Substitutions in a minibinder against a bacterial assembly protein

The target was a bacterial assembly protein, possibly a single domain of it: MKVDGDVRSTDQIQGQLAVRVEQLKQDALEVNLLQLDGKGTEKQHTLQLKVDGKPVSGQLALAGSFDRQQQRWRGNLNNTRFDTPVGEWRLTRAIALDYLNSQQKISVGPHCWQNPDAEVCVPKTIEASAASGQASVVAEPL

The starting minibinder was: QNSPKPSAKAALVILMQYFTITLAALLIDDDFADKVMEQAEEAAEGGDPEAKELFKLFKSFFKLLKKIKKSLKNN

Modelled complex:
Amino acid sequence: MKVDGDVRSTDQIQGQLAVRVEQLKQDALEVNLLQLDGKGTEKQHTLQLKVDGKPVSGQLALAGSFDRQQQRWRGNLNNTRFDTPVGEWRLTRAIALDYLNSQQKISVGPHCWQNPDAEVCVPKTIEASAASGQASVVAEPL
Amino acid sequence: QNSPKPSAKAALVILMQYFTITLAALLIDDDFADKVMEQAEEAAEGGDPEAKELFKLFKSFFKLLKKIKKSLKNN
């Protein structure tokens, strides 16, 4: 594993982060290359992950902002695609993500995943509690 | 052209939700992410064999991300 970046312990994200991992095995995953790139500040940051592996390959990108006064992180998960043994799945629009520390709760906005044969949607906001780890997921058919 | 079965589509929807939540939780706190993953595992155990297989892959990917996160903290 090779890690290359300038990461500091501060009250805000500063600078950039670059992680490159080659030829890593985890259980059944065989990762030829994993790249994690981050940059920005506490108020405006991005993170991009790319994985070339078997049986899963893919990519995702996060962009977000942390409001220290409200203790609230808001962001979007976008540019997301996974190749899995059960198909290729890609995000058709950005997922709004919201974490409010005072309620210890993550909210995940509505979104759809697209596969060559189907589209699978989560039509409403779902939530998860940091205190219990309980998540309210939607099981409605599409 | 192949389409997943109705039960497989439902399992996939649920699993993708847990995957998304777990990724977000990992950015906040390892214990939070672990608890969400435990809930996802219980959901996969009650589902089709396909859901169990896909969950194993997500769990392995999650372990990998945790190792990377731990490396970053130590450096």

All structures and binding effects described here were computed, not measured.

The first mutant was I21→L + V36→L + L57→Y + K63→S. In the binder's first helix, I21 touched target I126; in the second, V36 grazed target G133; in the third, L57 rested on target P55, V56 and P85, and K63 formed a salt bridge with target D27. With these substitutions the binder was predicted to bind more tightly, and it became the best design so far. On the target, L21 added V108 and A128, L36 reached A128, Y57 extended to T84 and V86, and S63 traded the salt bridge for a hydrogen bond to Q26. Broader nonpolar packing probably helped, although no single substitution could be credited.

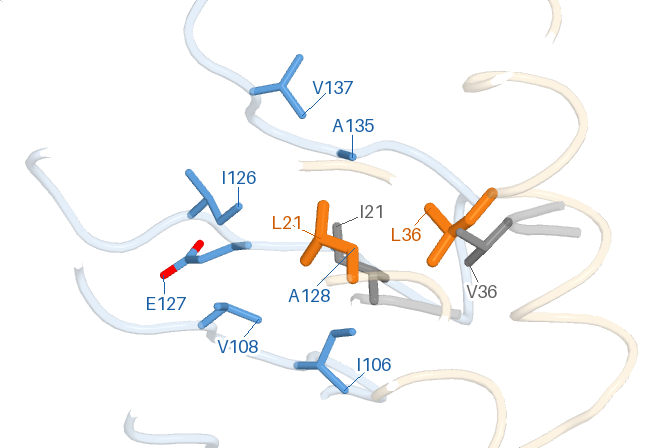
I21→L and V36→L near target V108, I126 and A128, with old side chains gray, new ones orange and target residues blue. Only one of the repeated predictions is pictured each time, with dashes for its possible hydrogen bonds; the discussion ignores those that don't recur across predictions.

L64→I altered a third-helix leucine lying against target L29, V31 and L34. Compared with the best design so far, the mutant was computed to be equivalent, and it was not kept. The isoleucine met target L24 and Q26 instead, apparently exchanging one patch for a comparable one.

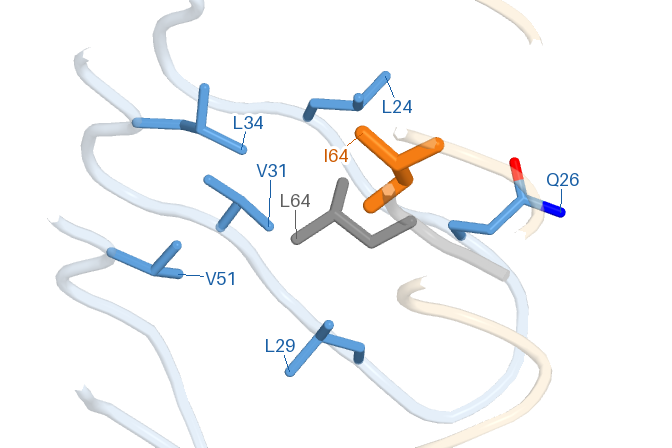
L64→I among target L24, Q26, L29, V31 and L34.

T20→V replaced a first-helix threonine that touched target V108 and hydrogen-bonded to target W113. The prediction read as a probable gain in affinity, and the valine was carried forward. It lost the hydrogen bond but packed against target I95 as well as V108. Valine is shaped like threonine, with a methyl in place of the hydroxyl, which likely suited these nonpolar neighbors.

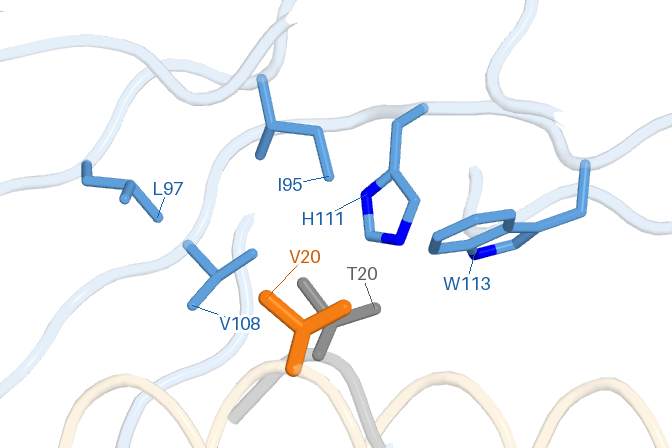
T20→V beside target I95, V108 and W113.

Next came Q17→E + D29→N + L64→I. Binder Q17 lay against target V122, I126 and V137 and hydrogen-bonded to the V138 backbone, loop residue D29 had no stable partner, and L64 touched target L34. The predicted effect on binding was a reduction. E17 hydrogen-bonded to target H111 and W113 instead, N29 brushed target Q104, and I64 again moved toward target L24 and Q26. Since L64→I alone had been neutral, a charge in nonpolar surroundings at position 17 was a plausible cause.

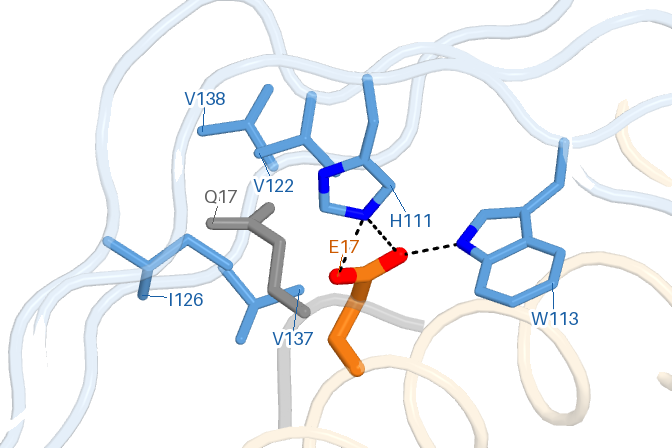
Q17→E near target H111, W113, V122 and V138.

F32→L changed a second-helix ring that covered target I106, A128, S129 and A130. In the model, this appeared to compromise binding. Leucine kept the other partners but lost target A128, suggesting that the broad ring filled this site better.

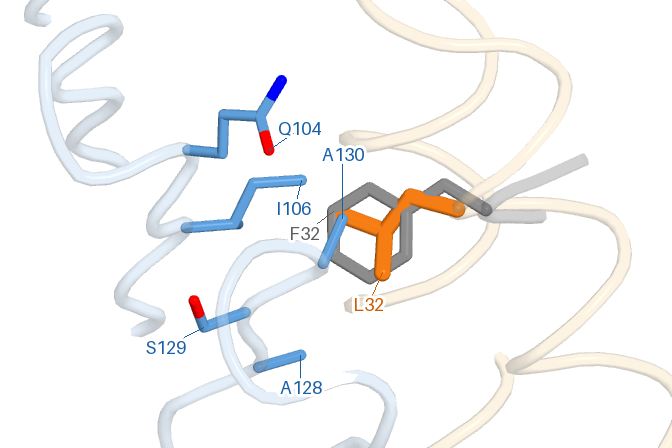
F32→L against target I106, A128, S129 and A130.

In Y18→K + L36→F + E53→D + F61→M, the original binder residues touched target V137, A128, V86 and L49, respectively. The prediction was that the combination hurt binding severely. K18 only skimmed the target and D53 lost steady contact, while F36 added target I106 and M61 moved to target L29 and V51. The whole binder shifted, and its first helix lost contacts with target W113 and I126, so the damage could not be traced to one position.

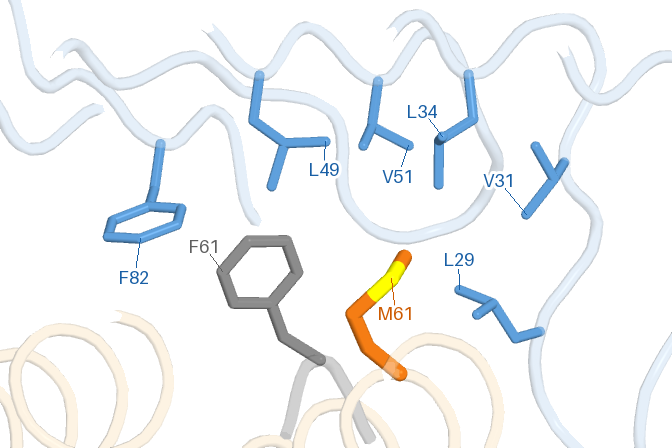
F61→M among target L29, L49, V51 and F82.

F32→T returned to the binder ring lying over target I106 and A128 to A130. With threonine in place, the binder was expected to hold the target more loosely. Only the contact with target A130 remained. As with leucine, the smaller side chain probably left too much surface uncovered.

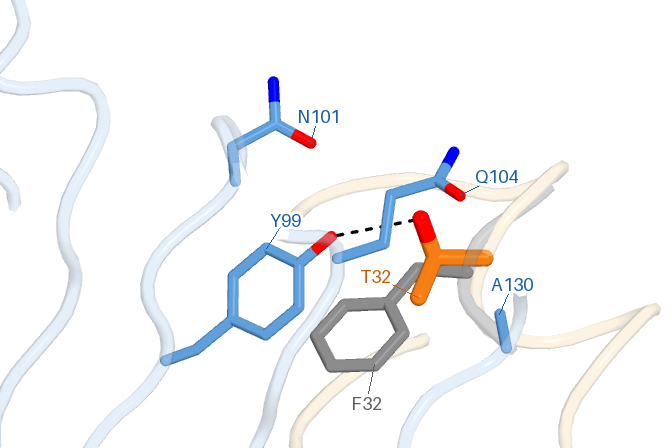
F32→T near target Y99, Q104 and A130, with the old binder laid onto the new pose.

Y18→F + F32→Y + S60→F changed binder Y18, which touched target V137, F32, which covered target I106 and A128 to A130, and S60, which met target L29. Against the best design so far, the mutant was computed to be far worse. Y32 added hydrogen bonds to the target backbone at A128 and S129, and F60 reached target L24 and Q26. However, F18 lost target V137, and binder I14, Q17 and L36 also lost partners. The contacts did not clearly explain so large a decline.

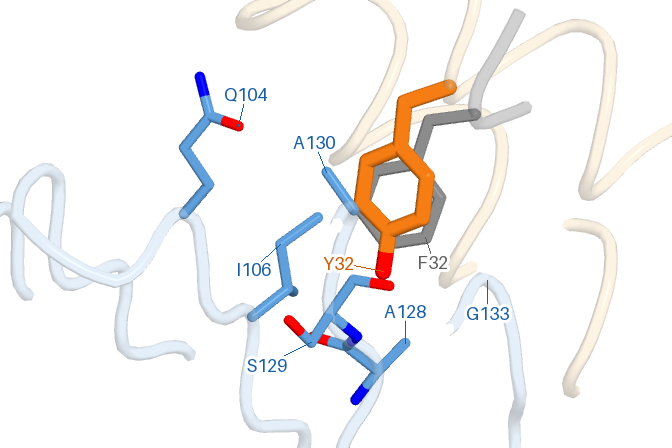
F32→Y beside target I106, A128, S129 and G133.

In I28→F + E50→F + S63→K, binder I28 ended the first helix against target Y99 and I106, while in the third helix E50 touched target V86 and S63 had no steady partner. The modelled result was a probable gain in affinity, and this became the best design so far. F28 lay against target W73 and Y99, F50 against target V86 and W89, and the restored K63 paired again with target D27. Aromatic packing and the salt bridge may both have contributed.

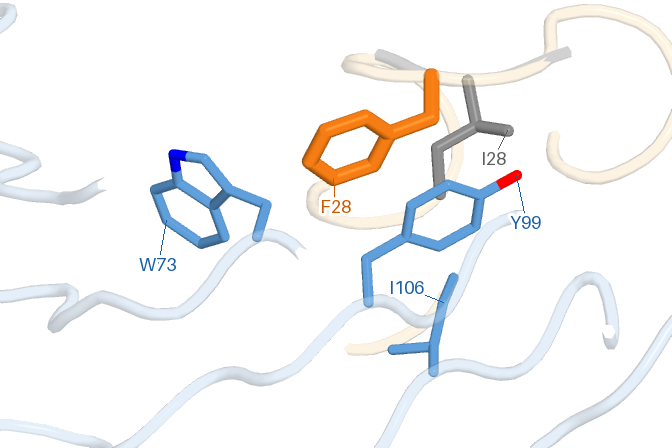
I28→F near target W73, Y99 and I106.

A10→V + L12→A + F50→P + Y57→A followed. Binder A10 touched target L142, L12 touched V120, F50 lay on V86 and W89, and Y57 spanned P55, V56 and T84 to V86. The computed effect was weaker binding. The pose shifted: V10 and P50 made only glancing contacts, A12 moved to target W89, and A57 kept only target P55. Removing the rings probably cost packing, and proline may also have disturbed the helix.

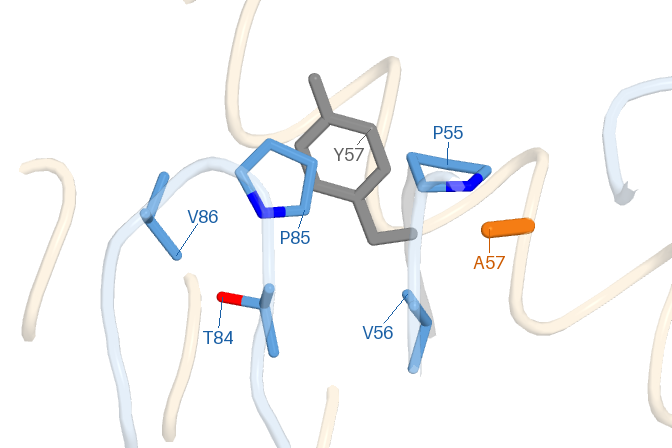
Y57→A over target P55, V56, T84, P85 and V86.

I14→R replaced a first-helix residue that by now had no stable contact with the target. It appeared neutral in the prediction and was not retained. Arginine found no partner either, which probably explained why the charge was tolerated.

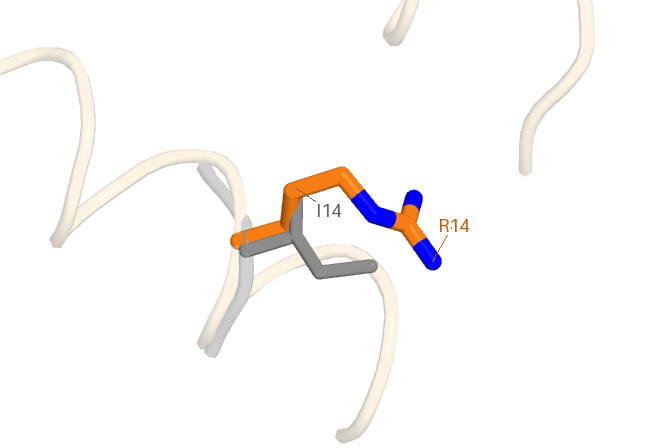
I14→R, with no target residue close enough to be drawn.

F32→W + L36→F + F50→W + K63→R enlarged several binder side chains. F32 covered target I106, A128 to A130 and A135, L36 touched A135, F50 lay on V86 and W89, and K63 paired with D27. The set seemed to hurt predicted binding. R63 kept the salt bridge, but W32 turned toward target Y99, Q104 and K105, F36 moved to target A128, and W50 lost target W89. The extra bulk seemed to displace existing contacts.

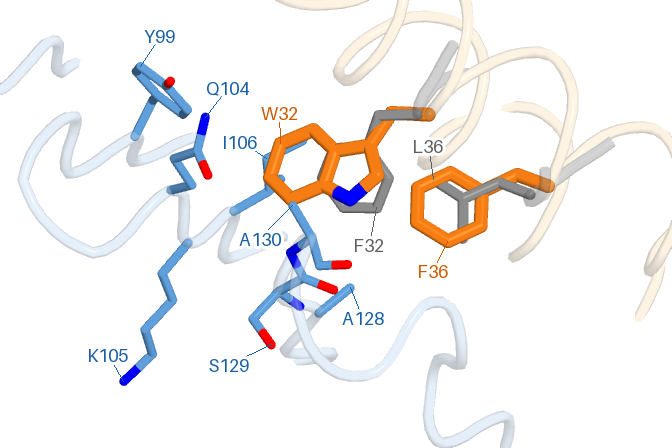
F32→W and L36→F near target Y99, Q104, I106 and A128.

L27→S altered a first-helix leucine resting on target L62. Once it was introduced, the binder was predicted to bind more loosely. Serine scarcely reached target L62, so the loss of leucine-to-leucine packing was the likely reason.

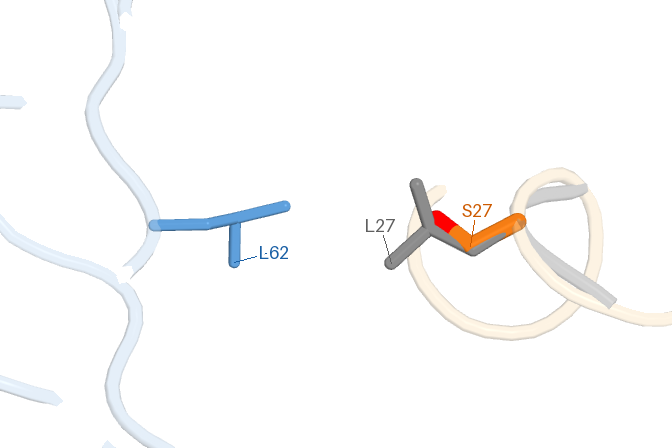
L27→S beside target L62.

In D29→A + L54→D + F58→L + L72→A, binder D29 and F58 only brushed target Q104 and F82, whereas L54 packed against target V86 and W89, and L72 against target L17 and V19. Relative to the best design so far, the computed result was far worse. No reliable pose emerged, so new contacts could not be assigned. Charging one nonpolar contact and shortening another may have loosened the third helix at both ends.

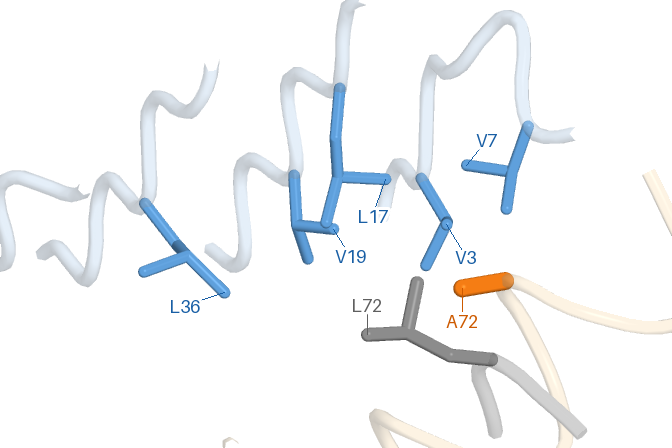
L72→A near target L17, V19 and L36.

L21→R + Q39→M + L64→V changed a residue in each binder helix. L21 sat among target V108, I126, A128 and V137, Q39 hydrogen-bonded to the target A135 backbone, and L64 lay among target L29, V31, L34 and V51. The prediction indicated a probable large loss in affinity. The binder could not be placed with confidence. Arginine in a nonpolar pocket was the most obvious suspect, though it was not tested alone.

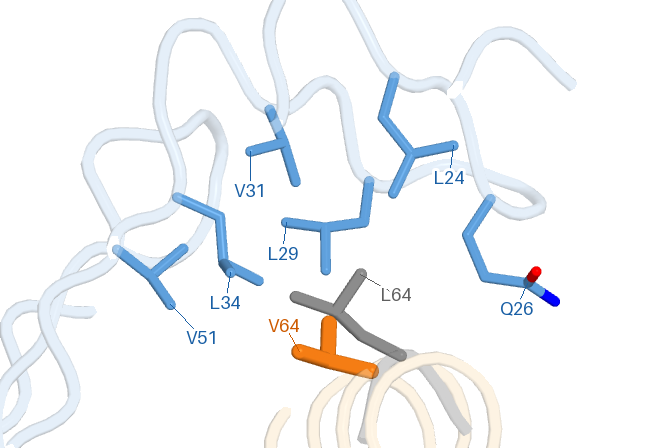
L64→V near target L29, V31, L34 and V51, with the mutant laid onto the earlier design's pose.

The next mutant was V20→A + F32→L + Q39→M + Y57→V. Binder V20 touched target I95, V108 and W113, F32 covered the target patch around I106 and A128, Q39 bonded to the target A135 backbone, and Y57 spanned the target loops at P55 and P85. The modelled effect on binding was a large reduction. On the target, A20 kept only V108, L32 lost I106 and A128, M39 exchanged the hydrogen bond for contact with V137, and V57 lost P55 and V86. These losses probably accumulated.

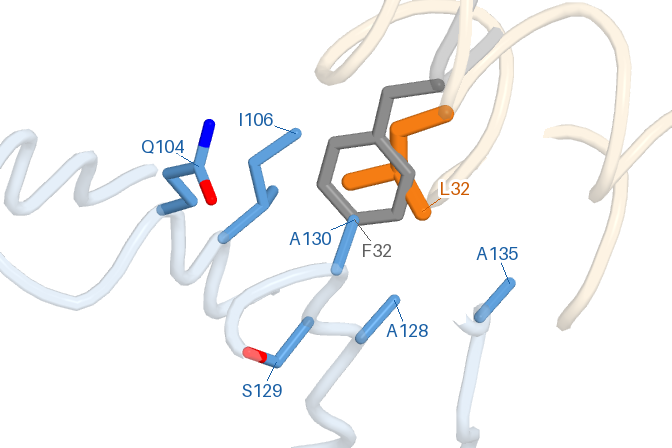
F32→L near target I106, A128, S129 and A135.

F32→L + F50→E + Y57→I replaced the binder rings lying on target I106 and A128, on V86 and W89, and on the P55 and P85 loops, respectively. According to the computation, this appeared to weaken binding. L32 lost target I106, E50 lost target W89, and I57 lost target T84 and V86. Because F32→L had been unfavorable alone, the cost of the other substitutions remained uncertain.

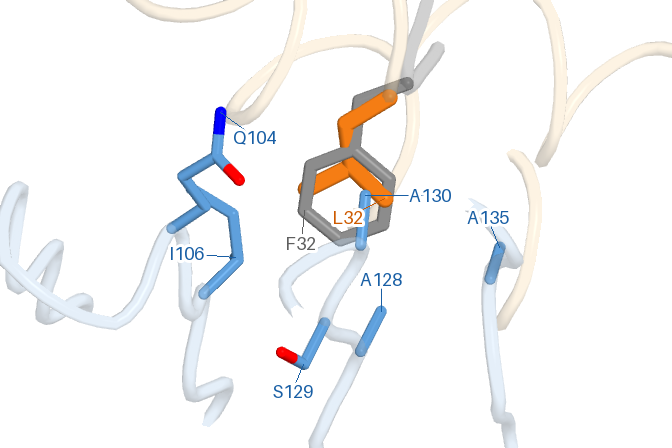
F32→L beside target Q104, I106, A128 and A130.

K9→R changed a first-helix lysine that lightly touched target E119 and L142. It seemed not to matter for predicted binding and was not kept. Arginine preserved the charge and also grazed target V120, but its contacts were presumably too slight to count.

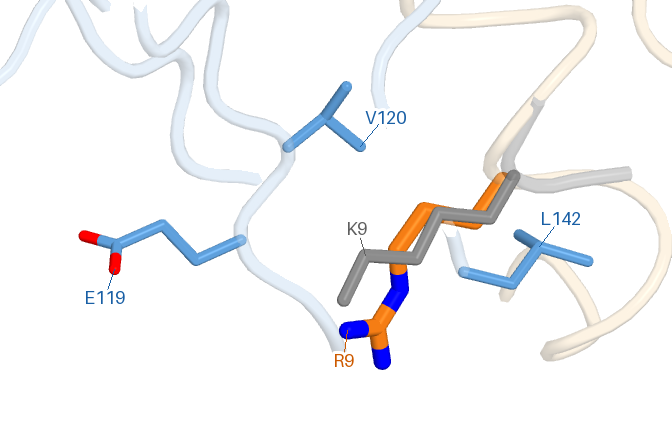
K9→R near target E119, V120 and L142.

In L12→F + F61→M + L64→R, binder L12 touched target V120, F61 lay against target L49, V51 and F82, and L64 sat among target L29, V31, L34 and V51. With these substitutions the binder was predicted to bind far more loosely. No trustworthy pose was obtained. Position 64 had tolerated isoleucine, but a charge was probably ill suited there, and the other substitutions may have added to the loss.

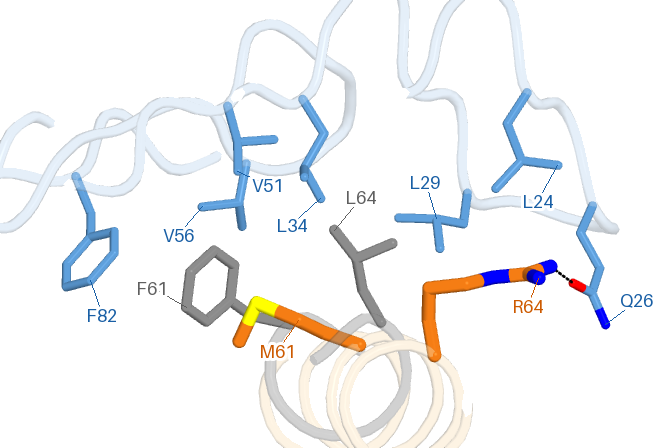
L64→R and F61→M near target L29, L34, V51 and F82.

The best design overall was therefore the ninth mutant, which carried T20→V + I21→L + I28→F + V36→L + E50→F + L57→Y relative to the start. It was predicted to bind far better than the starting design, with a confidently modelled interface. Its sequence was: QNSPKPSAKAALVILMQYFVLTLAALLFDDDFADKLMEQAEEAAEGGDPFAKELFKYFKSFFKLLKKIKKSLKNN

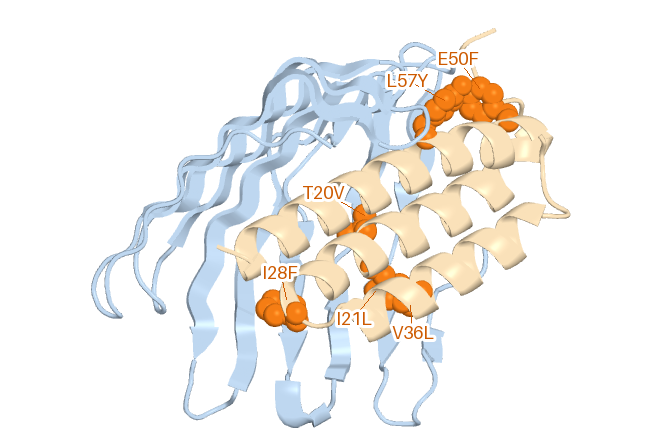
The final complex, with the target pale blue, the binder pale orange and side chains that differ from the start as orange spheres.

The predictions favored broad nonpolar coverage of the target's strands and loops. Single substitutions gave the firmest evidence: valine at binder position 20 against target I95 and V108, leucine at 27 against target L62, and phenylalanine at 32 over target I106 and A128 to A130. Leucine or isoleucine served at position 64. Combined substitutions supported leucine at binder 21, between target V108 and I126, and aromatic rings at 28, 50 and 57, facing target W73 and Y99, W89, and the P55 and P85 loops. The best design also kept binder F61, L54 and L72 on nonpolar patches, Q39 bonded to the target backbone, and K63 paired with target D27.

The predictions disfavored smaller side chains at binder 27 and 32. Charges at 17, 21, 54 or 64, tryptophan at 32 and 50, and removal of the ring at 57 or 61 also accompanied losses, although only in combinations. Arginine was tolerated at the peripheral positions 9 and 14, but brought no predicted benefit.